Biochemist: The target is the ribosome assembly RNA-binding protein YhbY, from Pseudomonadota.

Target sequence: MDMNTKQIKHLKSLGHKLNPIVTVGQHGMKESINNELEIALDYHQLVKLKVSVGDRDARDALVQQIVETHKVLLVQRVGNIALLYRKNKNKPSVFEVSV

Starting minibinder: PSKEMEKAYDKLMKILRKEFPYLNNPDYAMDGDDILQLIVQEFDDFTEEDRRKILKIFKEILELDKKEGKKPSKYGKELIEVFRKNGYNV

The predicted pose of the binder on its target:
């Protein structure tokens, strides 16, 4: 994904207004969670994920695994929050929507 | 964590909340390493004035760790590297 600094800042601004719509708990990524995330990414393109695993290294590794598996841009990490972006060509651009 | 260490991270959080007001949302609760990770991630967005304030507090954190015989965490080491790459003396 080839995005400039201005676009990244815009995604961050949009993202902090979102509620987390996918939560990953101590059981990690299961098939149902992966499917839920895929649906959310296709529909919303910009998704706030909450990762509530206990160990920091496990949390960091899980986020990296999600980025690789779902082929998303990791826009931002803030504590337990990961902001993920994946363009859906069949949806309007998040950059063309006001506010 | 000592009272001095808690105060140092509280100072960092004040700077971060000023620059990133969304951090007041409880979704973004952070521990000390989360704070350092965010500073590394967003380093380019800080003014030189704020970078100097952050560096002063970060040096306090490093000295407090040293007094306890502790080495910097992964994100502490990354922050050292980021400061050095940007011309600061750490």
């Amino acid at each position: 994904m080839d995005m400039n600094t201005k676009q990244i800042k815009h995604l961050k601004s949009l993202g902090h207004k979102l509620n987390p719509i996918v939560t990953v708990g101590q059981h990690g990524m299961k098939e149902s969670i992966n499917n839920e995330l895929e649906i959310a990414l296709d529909y919303h393109q910009l998704v706030k994920l909450k990762v509530s695993v206990g160990d920091r290294d496990a949390r960091d590794a899980l986020v990296q695994q999600i980025v690789e598996t779902h082929k998303v841009l990791l826009v931002q990490r803030v504590g337990n929050i990961a902001l993920l972006y994946r363009k859906n060509k069949n949806k309007p651009s998040v950059f063309e929507v006001s506010v | 964590p000592s009272k001095e260490m808690e105060k140092a991270y509280d100072k960092l959080m004040k700077i971060l909340r000023k620059e990133f007001p969304y951090l007041n949302n409880p979704d973004y609760a952070m521990d000390g390493d989360d704070i350092l990770q965010l500073i590394v991630q967003e380093f380019d967005d800080f003014t030189e004035e704020d970078r100097r304030k952050i560096l002063k507090i970060f040096k306090e954190i490093l000295e407090l760790d040293k007094k306890e015989g502790k080495k910097p965490s992964k994100y502490g080491k990354e922050l050292i590297e980021v400061f050095r790459k940007n011309g600061y003396n750490v």

Structural biologist: Every structure and every verdict on binding here is a computed prediction, not a measurement.

Biochemist: What happens in the first step, which changes the binder's aspartate 27 to alanine?

Structural biologist: Predicted affinity is lower, so the starting design remains our baseline, the best so far. Asp27 sits in a loop and grazes the target's Pro20 and Ile81. With alanine, the complex cannot be modelled reliably, which leaves the cause unclear.

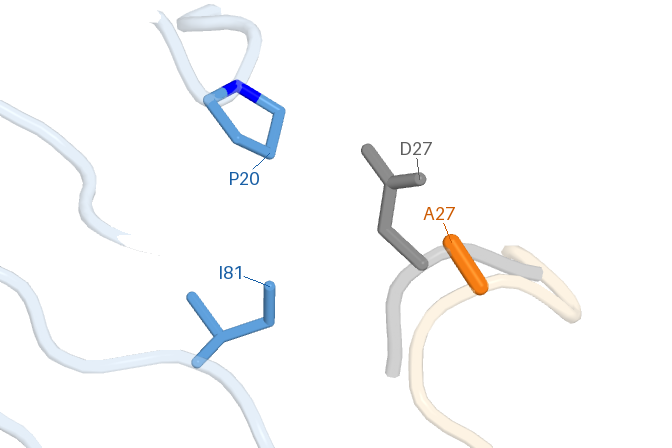
Aspartate 27 to alanine, with the old side chain in gray, the new one in orange and target residues Pro20 and Ile81 in blue. Throughout, dashed lines are the polar contacts of just the one model drawn; some don't hold up in repeat predictions, and the text doesn't count them.

Biochemist: What about its neighbour, tyrosine 28 to arginine?

Structural biologist: That underperforms in silico and is dropped. The loop's Tyr28 hydrogen-bonds to the target's Lys48 and rests against Val78 and Ile81. The variant has no dependable pose, but a positive charge plausibly sits poorly beside a lysine and a hydrophobic patch.

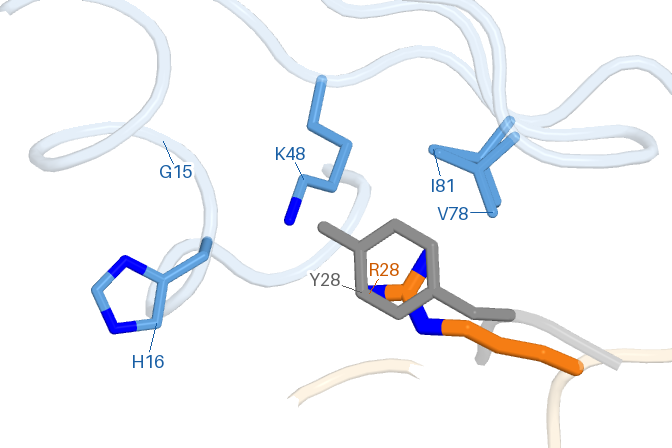
Tyrosine 28 to arginine, with target residues Lys48, Val78 and Ile81.

Biochemist: And valine 90 to isoleucine?

Structural biologist: It is predicted to be harmless but no real help, so the baseline stands. Neither side chain at the binder's C-terminus keeps in contact with the target. Elsewhere, the binder's Asp45 switches its salt bridge from the target's Lys9 to Lys12.

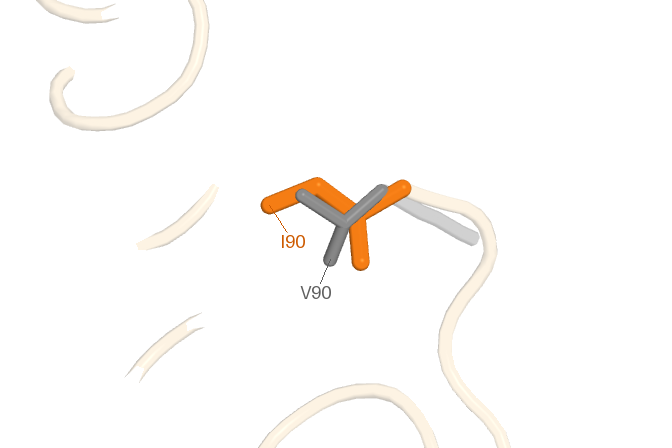
Valine 90 to isoleucine, with no target residue near enough to draw.

Biochemist: How does tyrosine 28 to tryptophan fare?

Structural biologist: The variant is predicted to bind more weakly, and tyrosine stays. No trustworthy pose emerges. Tryptophan is still aromatic, but it is bulkier and lacks the hydroxyl, so it may be unable to fit against the target's Val78 and Ile81 while bonding to Lys48.

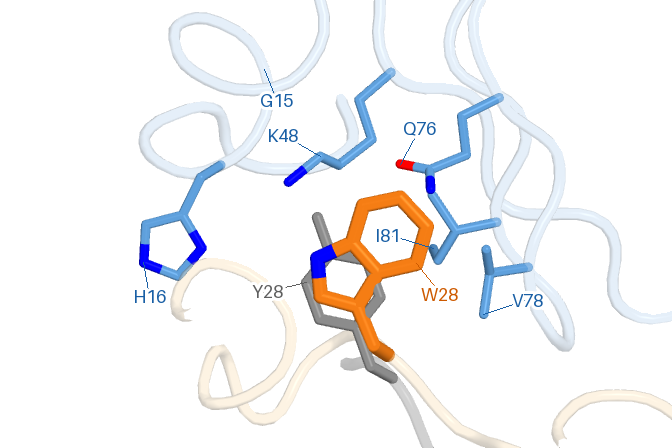
Tyrosine 28 to tryptophan, with target residues including Lys48, Val78 and Ile81.

Biochemist: What does glutamine 37 to tyrosine do, in the binder's second helix?

Structural biologist: It outperforms the baseline in silico and replaces it. Gln37 only brushes the target's Arg56, Asp60 and Arg77, whereas Tyr37 lies against Arg77. An aromatic ring offers a broad surface for an arginine, which probably explains the gain. The binder's Asp34 also trades its salt bridge with Arg56 for one with Arg77.

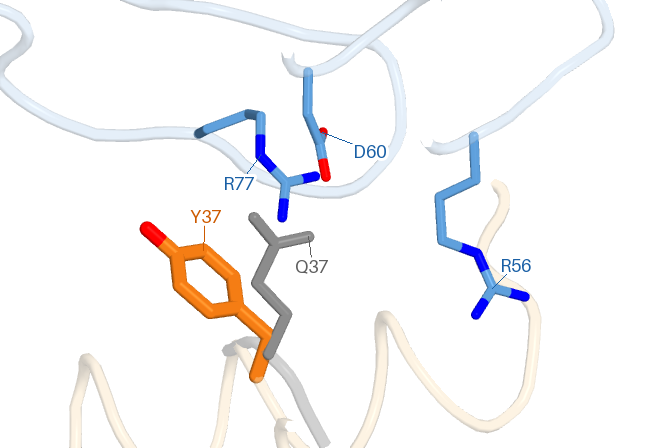
Glutamine 37 to tyrosine, with target residues Arg56, Asp60 and Arg77.

Biochemist: In the same helix, what comes of aspartate 34 to asparagine?

Structural biologist: The edit is predicted to be harmful and is not kept. Asp34 forms salt bridges with the target's Arg59 and Arg77 and sits against Gly79. Asparagine, similar in size but neutral, only skims these residues, and the binder's Gln41 loses its hydrogen bond to the Arg77 backbone. The negative charge seems to matter in this arginine-rich patch.

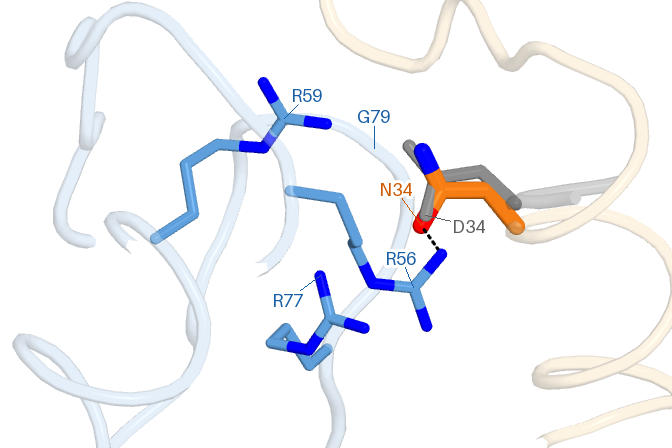
Aspartate 34 to asparagine, with target residues Arg56, Arg59, Arg77 and Gly79.

Biochemist: Back in the loop, what about aspartate 27 to isoleucine?

Structural biologist: Predicted affinity is higher, and Ile27 joins Tyr37 in the baseline. Aspartate hardly reaches the target's Pro20, Lys50 and Ile81, while isoleucine settles against Pro20 and Ile81. Both are nonpolar, so a hydrophobic side chain likely suits them better than a carboxylate. The binder's Asp34 also regains its salt bridge with the target's Arg56.

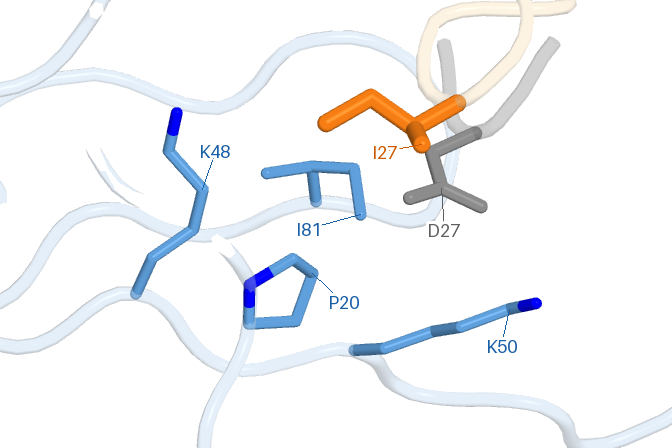
Aspartate 27 to isoleucine, with target residues Pro20, Lys48, Lys50 and Ile81.

Biochemist: And from there, isoleucine 27 to valine?

Structural biologist: Valine underperforms in silico, so isoleucine stays. Shorter by a carbon, it still meets the target's Ile81 but loses Pro20, and the binder's Asp33 stops packing against the target's Arg56. This suggests that position 27 needs reach as well as hydrophobicity, which would also fit the alanine result.

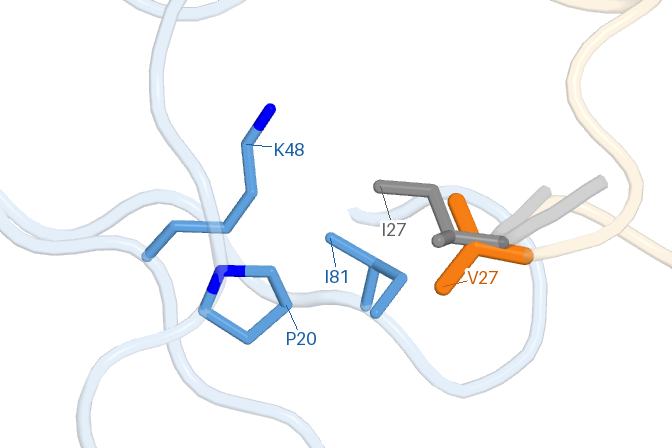
Isoleucine 27 to valine, with target residues Pro20, Lys48 and Ile81.

Biochemist: The next step is leucine 38 to phenylalanine, in the second helix. What happens?

Structural biologist: This design is predicted to bind more tightly and becomes the baseline. Leu38 makes only glancing contact with the target's Arg77 and Val78, while Phe38 presses against Val78. The larger ring probably covers this hydrophobic spot on the target's strand better. The gain comes even though the binder's Ile27 and Asp33 lose their packing against Pro20 and Arg56, respectively.

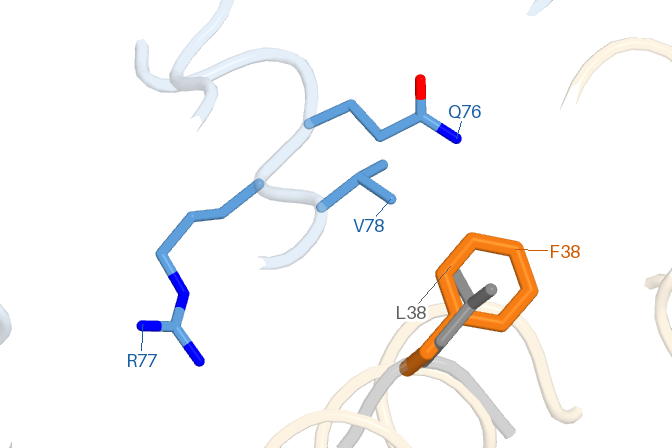
Leucine 38 to phenylalanine, with target residues Gln76, Arg77 and Val78.

Biochemist: What about aspartate 34 to phenylalanine?

Structural biologist: Predicted affinity is far lower, and aspartate is retained. In this baseline, Asp34 pairs with the target's Arg59 and nestles against Gly79. The variant cannot be placed with confidence. My inference is that it loses the charge, as asparagine does, and also forces a bulky ring into a close, polar site.

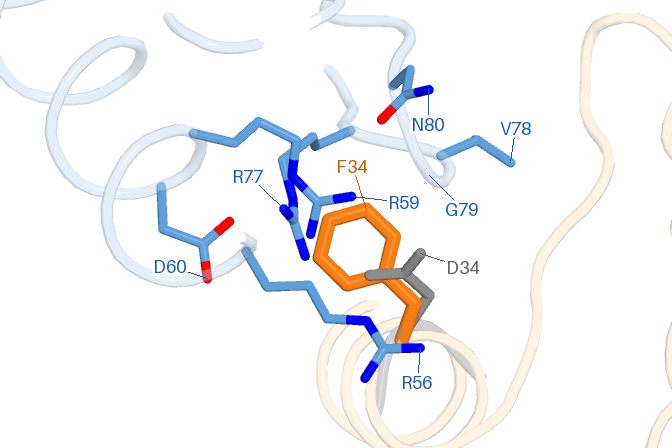
Aspartate 34 to phenylalanine, laid onto the earlier design's pose, with target residues including Arg56, Arg59, Arg77 and Gly79.

Biochemist: How does tyrosine 28 to leucine compare with the baseline?

Structural biologist: It is predicted to bind much more weakly and is set aside. Leucine keeps the packing against the target's Val78 and Ile81 but cannot hydrogen-bond to Lys48. New contacts elsewhere do not compensate: the binder's Ile27 meets the target's Pro20, and the binder's Ala29 backbone hydrogen-bonds with the target's Asn80. Taken with arginine and tryptophan, this suggests that the site favors tyrosine's particular combination of ring and hydroxyl.

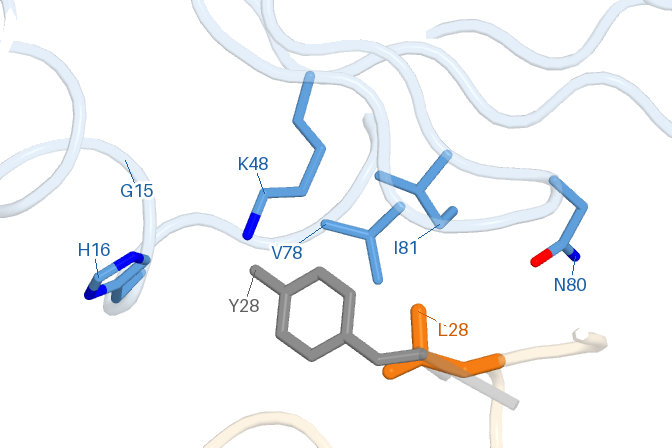
Tyrosine 28 to leucine, with target residues Lys48, Val78, Asn80 and Ile81.

Biochemist: And aspartate 33 to glutamate, in the second helix?

Structural biologist: Predicted affinity is essentially unchanged, so the baseline keeps aspartate. Asp33 has no persistent target contact at this point. The longer glutamate leans on the target's Arg56, and the binder's Ile27 packs against Pro20 again, yet these added contacts bring no clear benefit.

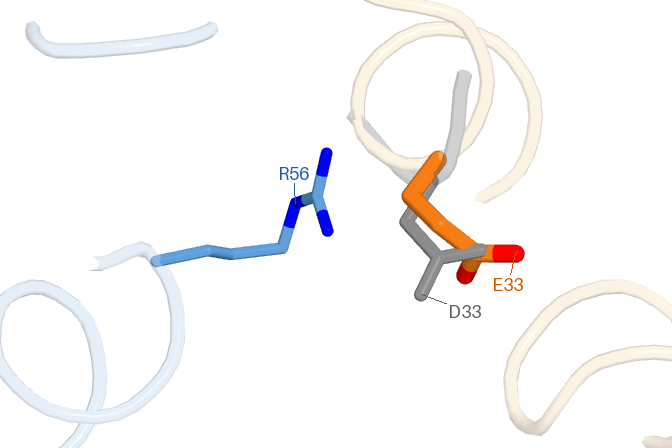
Aspartate 33 to glutamate, with target residue Arg56.

Biochemist: What does tyrosine 22 to arginine do?

Structural biologist: It underperforms in silico by a wide margin and is discarded. Tyr22, in a binder loop, rests on the target's His16 and hydrogen-bonds to Gln76. Arginine preserves both interactions and adds a hydrogen bond to His16, while the binder's Asp33 gains packing against the target's Arg56. The contacts therefore don't explain the loss. A flexible, positive side chain may simply be costly on such a basic surface.

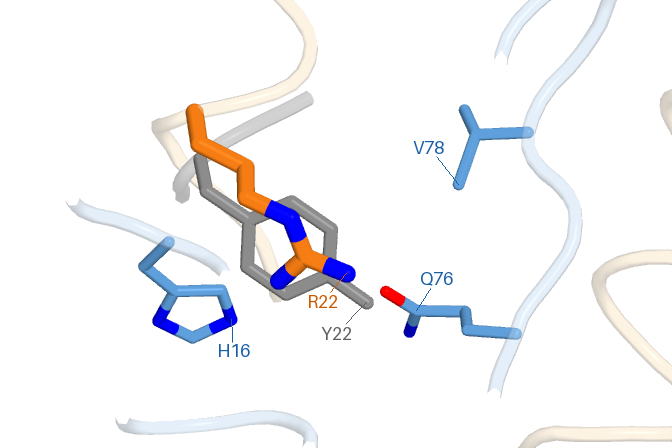
Tyrosine 22 to arginine, with target residues His16, Gln76 and Val78.

Biochemist: And tyrosine 22 to histidine?

Structural biologist: That edit is predicted to be harmful, so Tyr22 remains. Histidine still lies against the target's His16, but the hydrogen bond to Gln76 is gone, perhaps because the side chain is too short. The binder's Leu23, Asp33 and Asp45 pick up contacts with the target's Val78, Arg56 and Lys12, respectively, without making up the difference. Since arginine keeps the bond and still does poorly, tyrosine's ring probably matters too.

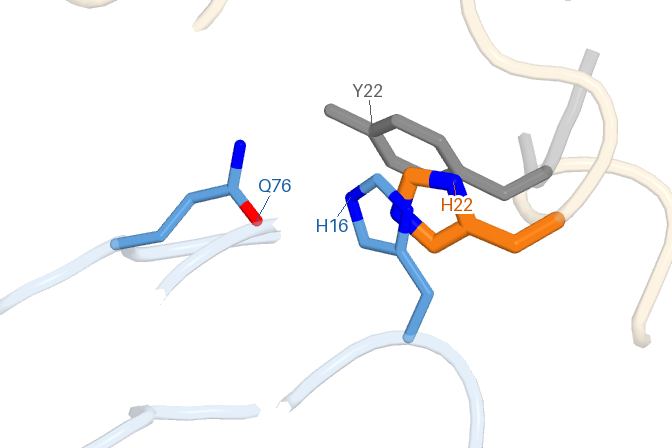
Tyrosine 22 to histidine, with target residues His16 and Gln76.

Biochemist: In the binder's first helix, what about tyrosine 9 to phenylalanine?

Structural biologist: It performs on a par with the baseline in silico and is not carried forward. Neither ring steadily engages the target, so the hydroxyl appears dispensable. Elsewhere, the binder's Ile27 packs against the target's Pro20, and Asp33 gains packing and a salt bridge with the target's Arg56, again to no evident advantage.

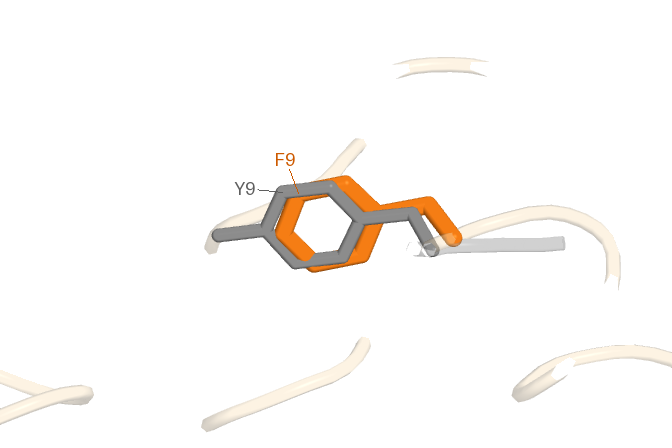
Tyrosine 9 to phenylalanine, with no target residue close enough to show.

Biochemist: How does isoleucine 27 to methionine turn out?

Structural biologist: It is predicted to bind about as tightly, and isoleucine stays. In this baseline, Ile27 only lightly touches the target's Pro20, Lys48 and Ile81, while methionine packs against Pro20 and Ile81. Its flexibility may offset the closer contact. Either of these larger hydrophobic side chains seems to serve.

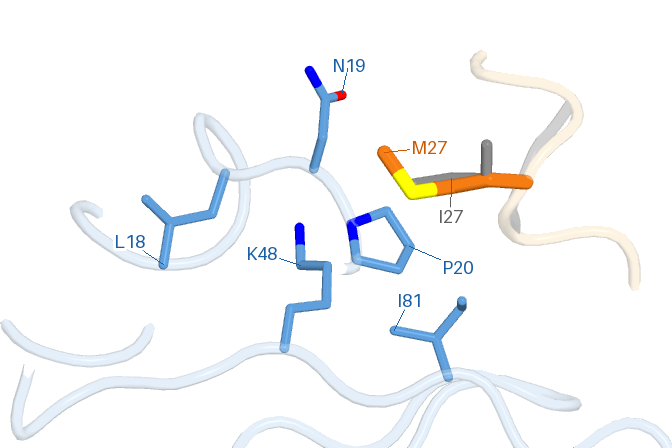
Isoleucine 27 to methionine, with target residues including Pro20, Lys48 and Ile81.

Biochemist: Which design ranks best overall?

Structural biologist: The one combining glutamine 37 to tyrosine, aspartate 27 to isoleucine and leucine 38 to phenylalanine. It is predicted to bind far more tightly than the start, and its interface is modelled with confidence.

Its sequence is: PSKEMEKAYDKLMKILRKEFPYLNNPIYAMDGDDILYFIVQEFDDFTEEDRRKILKIFKEILELDKKEGKKPSKYGKELIEVFRKNGYNV

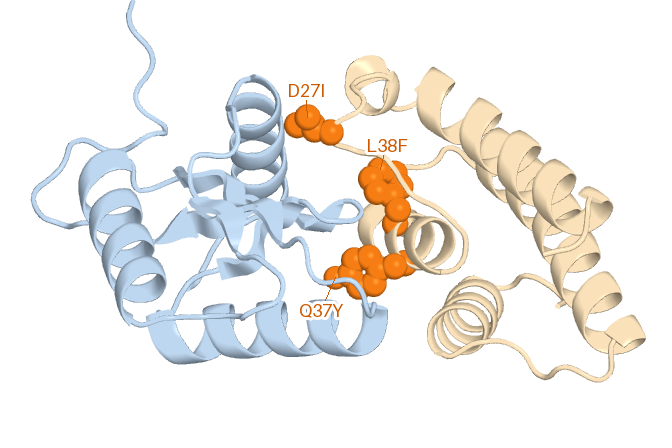
The whole final complex, with the target in pale blue, the binder in pale orange and the side chains that differ from the start as orange spheres.

Biochemist: So what does this target want from a binder?

Structural biologist: The predictions favor hydrophobic and aromatic cover for the target's strands, with acidic side chains facing the basic residues around them. The binder's Tyr28, Met30 and Phe38 gather on the target's Val78, and Tyr37 lies against Arg77. Position 27 does best with a sizeable nonpolar side chain, isoleucine or methionine, near the target's Pro20 and Ile81. At 22 and 28, tyrosine beats every alternative tried, apparently because it both packs and hydrogen-bonds, to the target's Gln76 and Lys48 respectively.

Position 34 favors a small, negative side chain facing the target's Arg59. The binder's Asp31, Glu42 and Asp45 form further salt bridges with the target's Arg56, Lys12 and Lys9, while its Gln41 and Tyr75 hydrogen-bond to the target's Arg77 backbone and Asp60, though no edit tests these positions.

The predictions argue against neutral or bulky residues at 34, small ones at 27, and replacing the tyrosines at 22 and 28. Conservative edits at 9, 33 and 90 are expected to make little difference.